Editing a minibinder against a bacterial DUF4326 domain-containing protein

The starting design is an 89-residue helical minibinder that rests its second and third helices on a mostly helical face of a bacterial DUF4326 domain-containing protein. All structures and outcomes here are a model's predictions, plausible but untested by experiment.

Target sequence: MSDTKTTVVHNQHNEYDVYIGRAVPEAGLEASKWGNPIVLADDSDEERKRVIVEYRAWVLEQPELMGALSELRGLRLGCWCAPKLCHGDVLAELADRTSI

Starting binder sequence: SREERVRRAIELARRLARALVAFMRRVAREVDDEDEMTGAKSLALNLFFTSVAAMKVLSKEEKLELYLEFDDLMDEIYDRWEERARRAR

Along binder helix 2, Asp35 and Thr38 hydrogen-bond to target Arg97, with Asp35 adding a salt bridge. Binder Ser42 hydrogen-bonds to target Glu93, binder Leu45 and Asn46 meet target Arg56, and binder Phe49 lies across target Val53, Arg56, Ala57 and Leu60. On helix 3, Leu64, Tyr67 and Leu68 rest against target Glu54, Ala57 and Val53, respectively. Binder Asp71, Asp72 and Asp75 form salt bridges with target Lys49. Each round edits the best binder so far, called the parent sequence, and is compared with it.

Round 1 makes T50I on helix 2, and computed binding goes up. Both threonine and isoleucine only graze target Leu60, so the contacts do not explain the gain. A fully nonpolar side chain may simply be a better neighbor for leucine than one bearing a hydroxyl. Ile50 is carried forward.

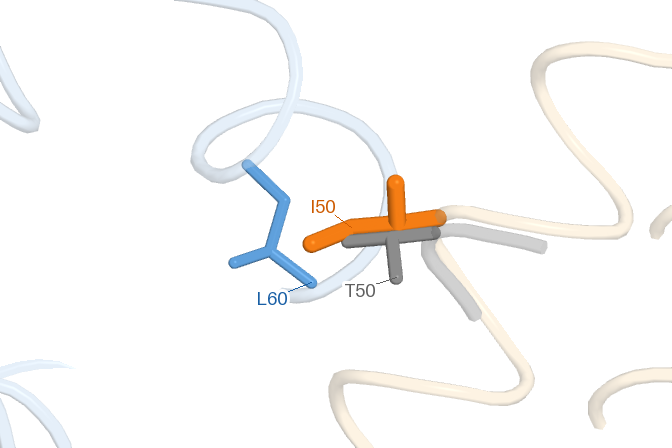
T50I beside target Leu60, with the old side chain in gray, the new one in orange and the target in blue. Only one of the repeated predictions is pictured each time, with dashes for its possible hydrogen bonds; the description keeps to bonds found in a majority of the models.

Round 2 tries S42D, which is predicted to destabilize the complex severely. Ser42, on helix 2, hydrogen-bonds to target Glu93 and fits against both Glu93 and Arg97. With aspartate there, the binder cannot be placed reliably. The likely trouble is that a small hydrogen-bond donor becomes a larger, negative group next to a glutamate. Ser42 stays.

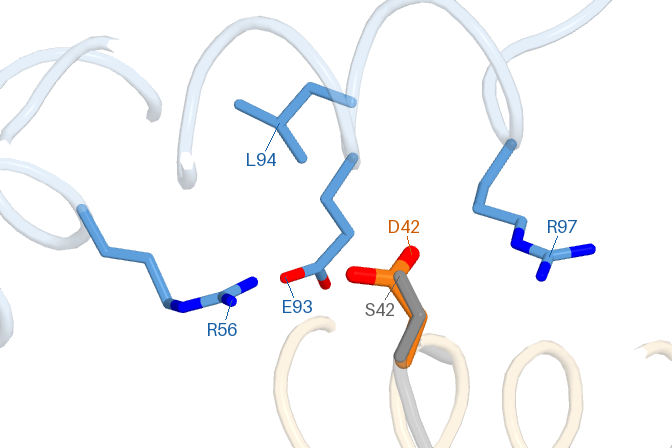
S42D overlaid on the parent pose, with target Arg56, Glu93, Leu94 and Arg97.

Round 3 combines G39S/L68F/D71L and is computed to be highly unfavorable. In the parent sequence, Gly39 on helix 2 brushes target Arg97, while Leu68 and Asp71 on helix 3 lie against target Val53, and Asp71 pairs with target Lys49. The variant has no dependable binding arrangement. Losing the charge pair or crowding Val53 with an aromatic ring could be responsible, but this round cannot separate the edits. The combination is dropped.

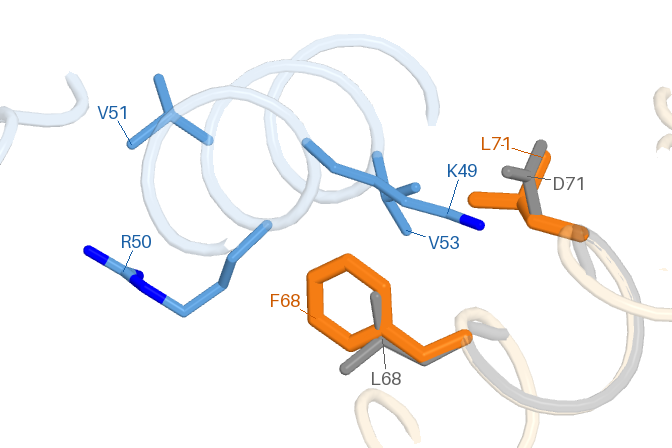
D71L and L68F overlaid on the parent pose, with target Lys49, Arg50, Val51 and Val53.

In round 4, L64F sends computed binding sharply down. Leu64 on helix 3 leans on target Arg50 and Glu54, and phenylalanine keeps those neighbors while also reaching Val53. Elsewhere, however, binder Asp35 loses its salt bridge to target Arg97. The larger ring may alter how the helices sit, gaining local contact at the expense of a distant one. Leu64 is retained.

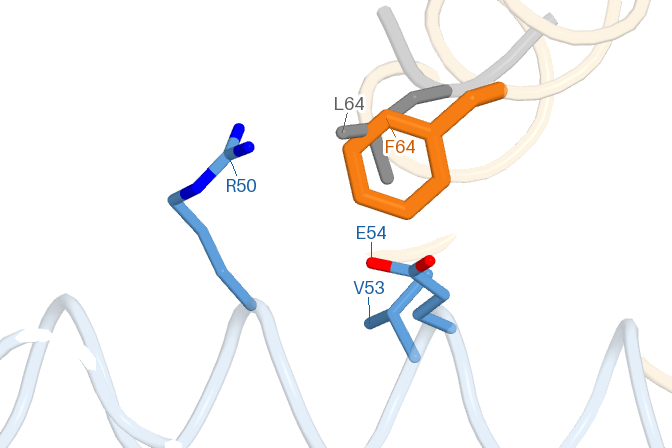
L64F with target Arg50, Val53 and Glu54.

Round 5 introduces T38L on helix 2 and is predicted to be helpful. Threonine's hydrogen bond to target Arg97 gives way to a glancing contact from leucine, so the contacts alone do not account for the result. Leucine favors a helix more than the beta-branched threonine does, which may steady this stretch. The parent sequence now carries T38L/T50I.

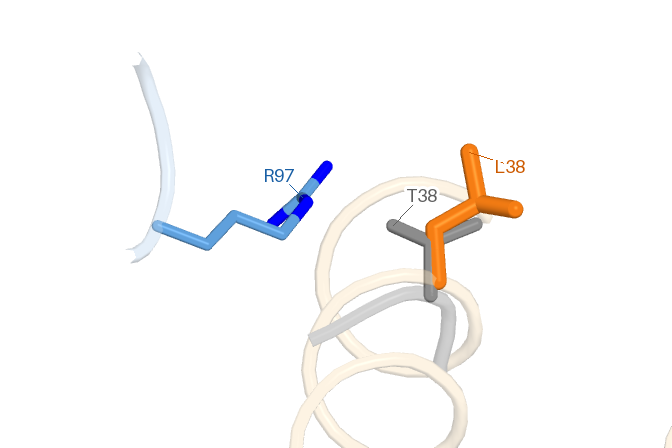
T38L next to target Arg97.

Round 6 applies E3R/G39S/A53G, a set predicted to stabilize the complex. Position 3 on helix 1 has no lasting contact with the target before or after. On helix 2, Ser39 forms a hydrogen bond to target Arg97, which glycine only skimmed, and binder Leu38 now settles against the same arginine. Going from alanine to glycine at binder position 53 reduces its contact with target Glu61. The closer fit around Arg97 is a plausible source of the gain, though no edit is isolated. The result also suggests that G39S was not the main problem in round 3. All three edits join the parent sequence.

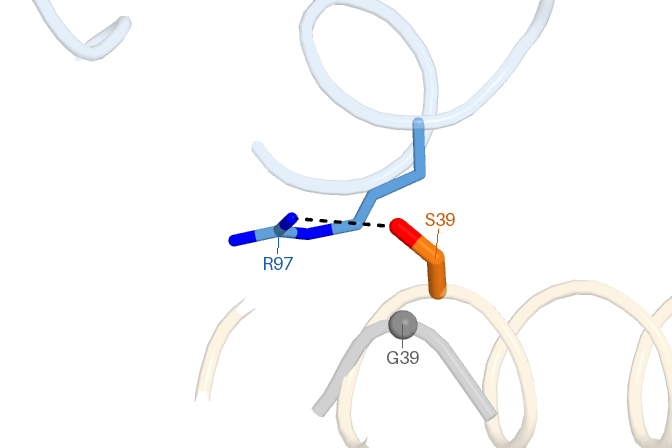
G39S next to target Arg97.

With F49S/D71L/D72T in round 7, computed binding falls steeply. Binder Phe49 had covered the target patch of Val53, Arg56, Ala57 and Leu60, while Asp71 and Asp72 had paired with target Lys49. The model finds no convincing placement for the variant. Serine is probably too small and polar to cover that patch, and neither leucine nor threonine offers lysine a negative charge, but each edit's share is unknown. None is kept.

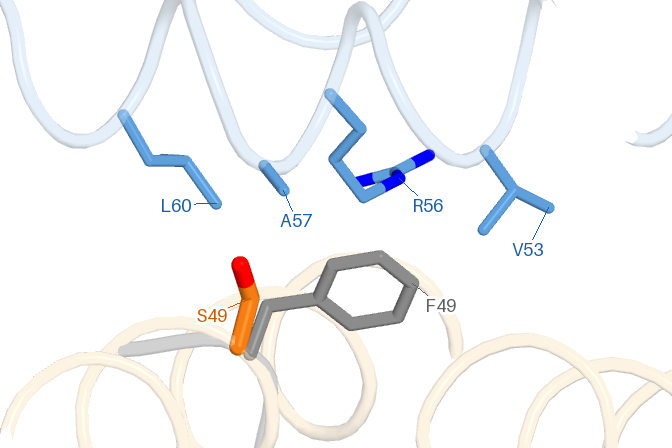
F49S overlaid on the parent pose, with target Val53, Arg56, Ala57 and Leu60.

Round 8 tests D35I/L38A/F49Y, all on helix 2, and is predicted to be very harmful. Ile35 and Ala38 let go of target Arg97, giving up the salt bridge and backbone hydrogen bond of Asp35 and the packing of Leu38. Tyr49 covers the same target residues as phenylalanine. On helix 3, Leu64 gains contact with target Val53, while Asp71 loses both that residue and its salt bridge to target Lys49. Weaker attachment at both ends of the interface could explain the drop, and the effect of tyrosine alone remains open. The parent sequence is unchanged.

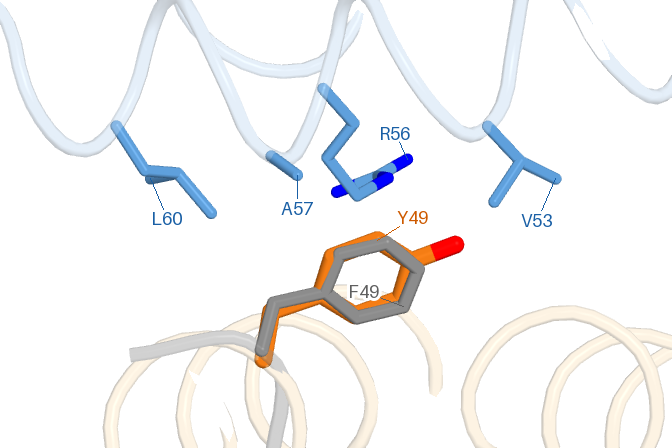
F49Y with target Val53, Arg56, Ala57 and Leu60.

Round 9, N46L, is computed to be unfavorable. Asn46 on helix 2 hydrogen-bonds to target Arg56 and touches Leu60. Leucine keeps Leu60 and reaches target Thr98, but its side chain cannot hydrogen-bond. Binder Leu45 and Ile50 also part from target Arg56 and Leu60, respectively, and binder Asp35 loses its backbone hydrogen bond to target Arg97. A new salt bridge from binder Asp71 to Arg56 apparently does not compensate. Asn46 stays.

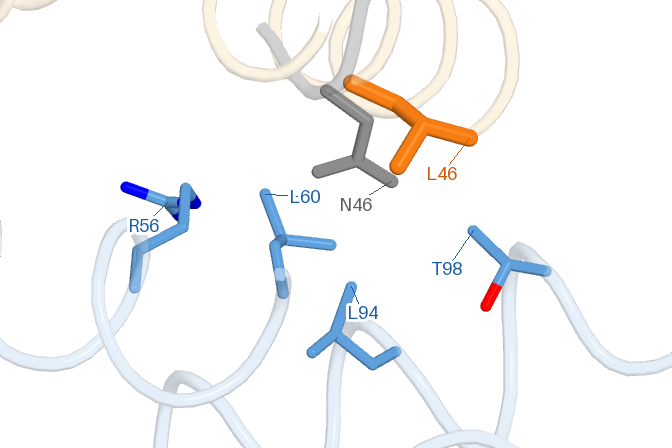
N46L with target Arg56, Leu60, Leu94 and Thr98.

Round 10 brings in L45A/F49E/Y67E, and the complex is predicted to be greatly destabilized. Binder Leu45, Phe49 and Tyr67 together cover the middle of the site, from target Val53 to Leu60, and without them no trustworthy pose emerges. Trimming the leucine and placing carboxylates over a largely nonpolar surface probably sacrifices packing and makes it costly to shed water, even with target Arg56 nearby. The edits are discarded.

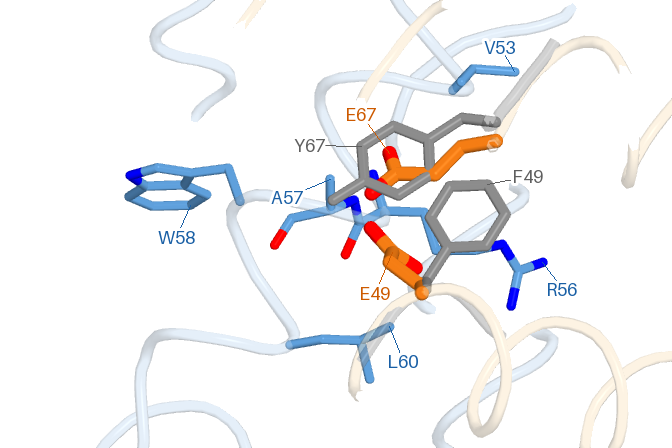
F49E and Y67E overlaid on the parent pose, with target Val53, Arg56, Ala57, Trp58 and Leu60.

Round 11 makes G53M/L64K/L68H, and computed binding goes far down. In the parent sequence, Gly53 lightly meets target Glu61, Leu64 rests on target Arg50 and Glu54, and Leu68 on target Lys49 and Val53. The variant's position is too uncertain to read contacts from. Methionine may crowd the interface, lysine may be repelled by Arg50, and histidine may cover Val53 poorly, but these effects cannot be told apart. The parent sequence stands.

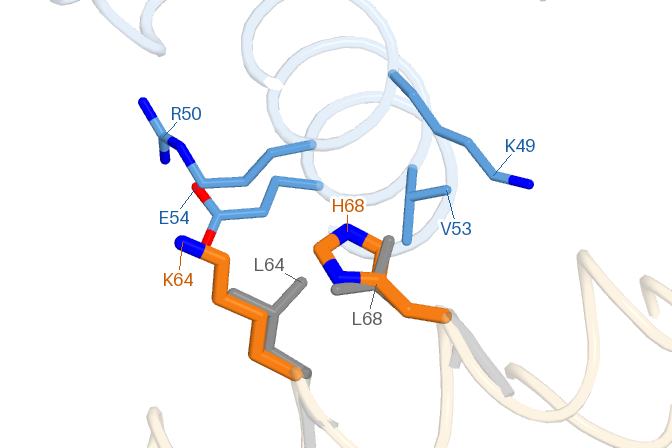
L68H and L64K overlaid on the parent pose, with target Lys49, Arg50, Val53 and Glu54.

In round 12, L38W is predicted to be harmful. Tryptophan lies against target Arg97 as leucine did, but that arginine loses its backbone hydrogen bond with binder Asp35 and its packing with binder Ser42. The bulky ring seems to disturb the fit on either side of it along helix 2. Leu38 is kept.

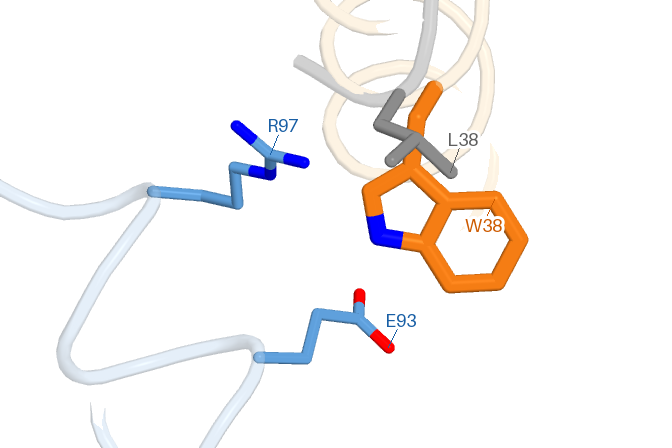
L38W with target Glu93 and Arg97.

Round 13 tries F49L, which is computed to be strongly unfavorable. The phenylalanine on helix 2 spans target Val53, Arg56, Ala57 and Leu60, whereas the leucine variant cannot be seated with any certainty. This single edit suggests that being hydrophobic is not enough here, and that the patch needs the reach and flat face of a ring. Phe49 remains.

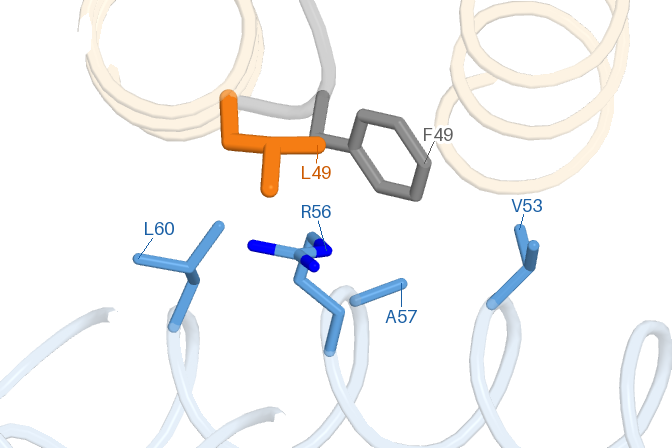
F49L with target Val53, Arg56, Ala57 and Leu60.

Round 14 takes D71L by itself, and computed binding drops heavily. Asp71 on helix 3 packs against target Lys49 and Val53 and pairs with the lysine's charge. Leucine is similar in shape but uncharged, and leaves the binder without a reliable pose, which points to the carboxylate as the important feature. This edit could have been enough to spoil rounds 3 and 7, although that does not clear the other edits in them. Asp71 stays.

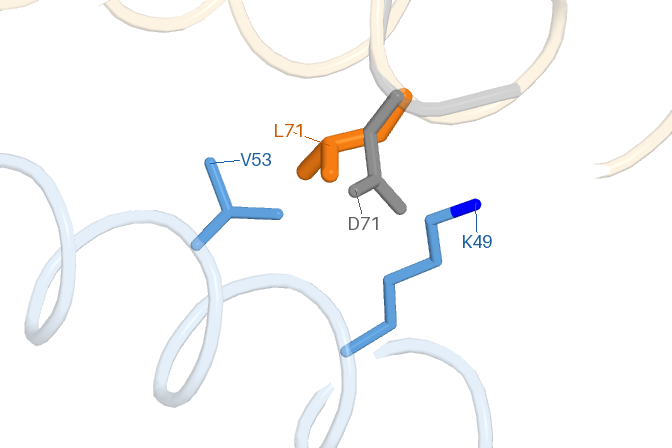
D71L overlaid on the parent pose, with target Lys49 and Val53.

Round 15 makes D71Q, an edit predicted to destabilize the complex by a wide margin. The binder shifts, and Gln71 only brushes target Val53, Arg56 and Leu60, with no salt bridge to Lys49. Binder Asn46 also loses its packing against target Leu60. Since a polar neutral residue and a nonpolar one both fare badly, the position most likely needs negative charge. The edit is not carried forward.

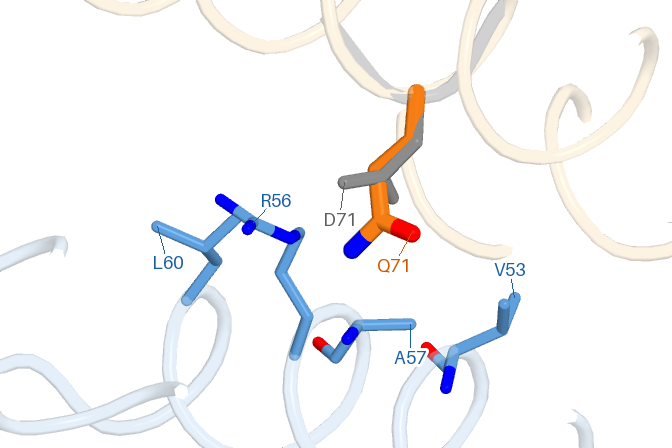
D71Q with the old binder overlaid on the new pose, showing target Val53, Arg56, Ala57 and Leu60.

With L38Y in round 16, computed binding goes down. Tyrosine keeps leucine's contact with target Arg97 and extends to Glu93, but the backbone hydrogen bond between binder Asp35 and Arg97 is lost, as it was with tryptophan. Both results suggest that a large aromatic side chain at this point on helix 2 interferes with that bond. Leu38 is retained.

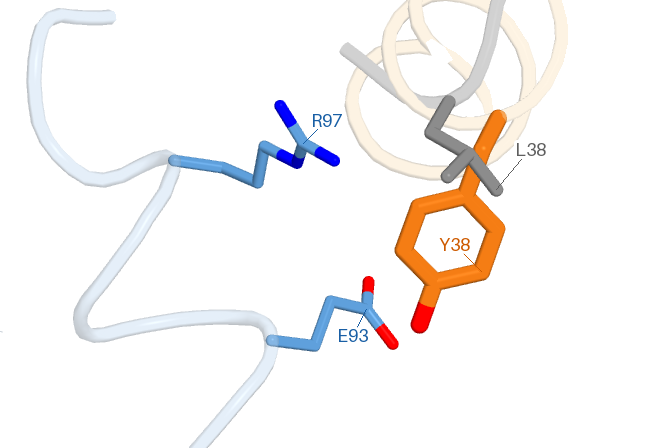
L38Y with target Glu93 and Arg97.

The best design overall is the one from round 6, carrying E3R/T38L/G39S/T50I/A53G. Its computed binding is far better than that of the starting design, and its interface is modelled with confidence.

Final binder sequence: SRRERVRRAIELARRLARALVAFMRRVAREVDDEDEMLSAKSLALNLFFISVGAMKVLSKEEKLELYLEFDDLMDEIYDRWEERARRAR

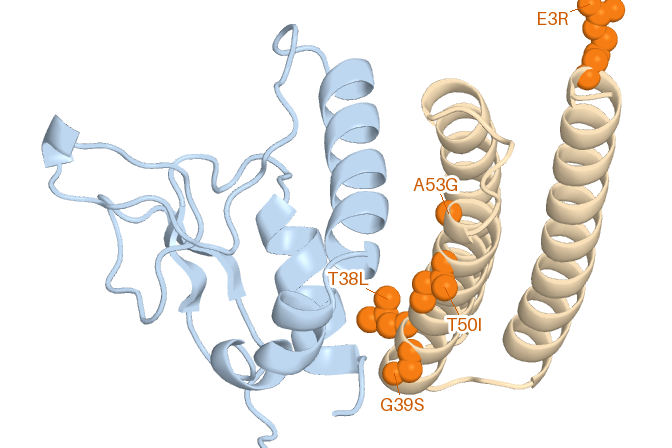
The whole final complex, with the target in pale blue, the binder in pale orange and the side chains that differ from the start as orange spheres.

The predictions favor a binder that covers the target's nonpolar center and meets the basic residue at each end with negative charge. In the center, target Val53, Ala57 and Leu60 are best served by phenylalanine at binder position 49, with Leu45, Ile50, Leu64, Tyr67 and Leu68 packing on and around that patch. At one end, target Lys49 calls for aspartate at binder position 71, accompanied by Asp72 and Asp75, whose separate contributions are untested. At the other, target Arg97 is held by the binder's acidic Asp35, medium-sized aliphatic Leu38 and small polar Ser39. Nearby, neutral hydrogen-bonding side chains are favored at binder Ser42 and Asn46, facing target Glu93 and Arg56.

The predictions argue against removing the charge at binder position 71, shrinking Phe49, putting an acid at 42, replacing Asn46 with a nonpolar residue, or placing aromatic rings at 38 or 64. On this target, a side chain that reaches more of the surface is often computed to do worse when a hydrogen bond or salt bridge to Arg97 is lost along the way.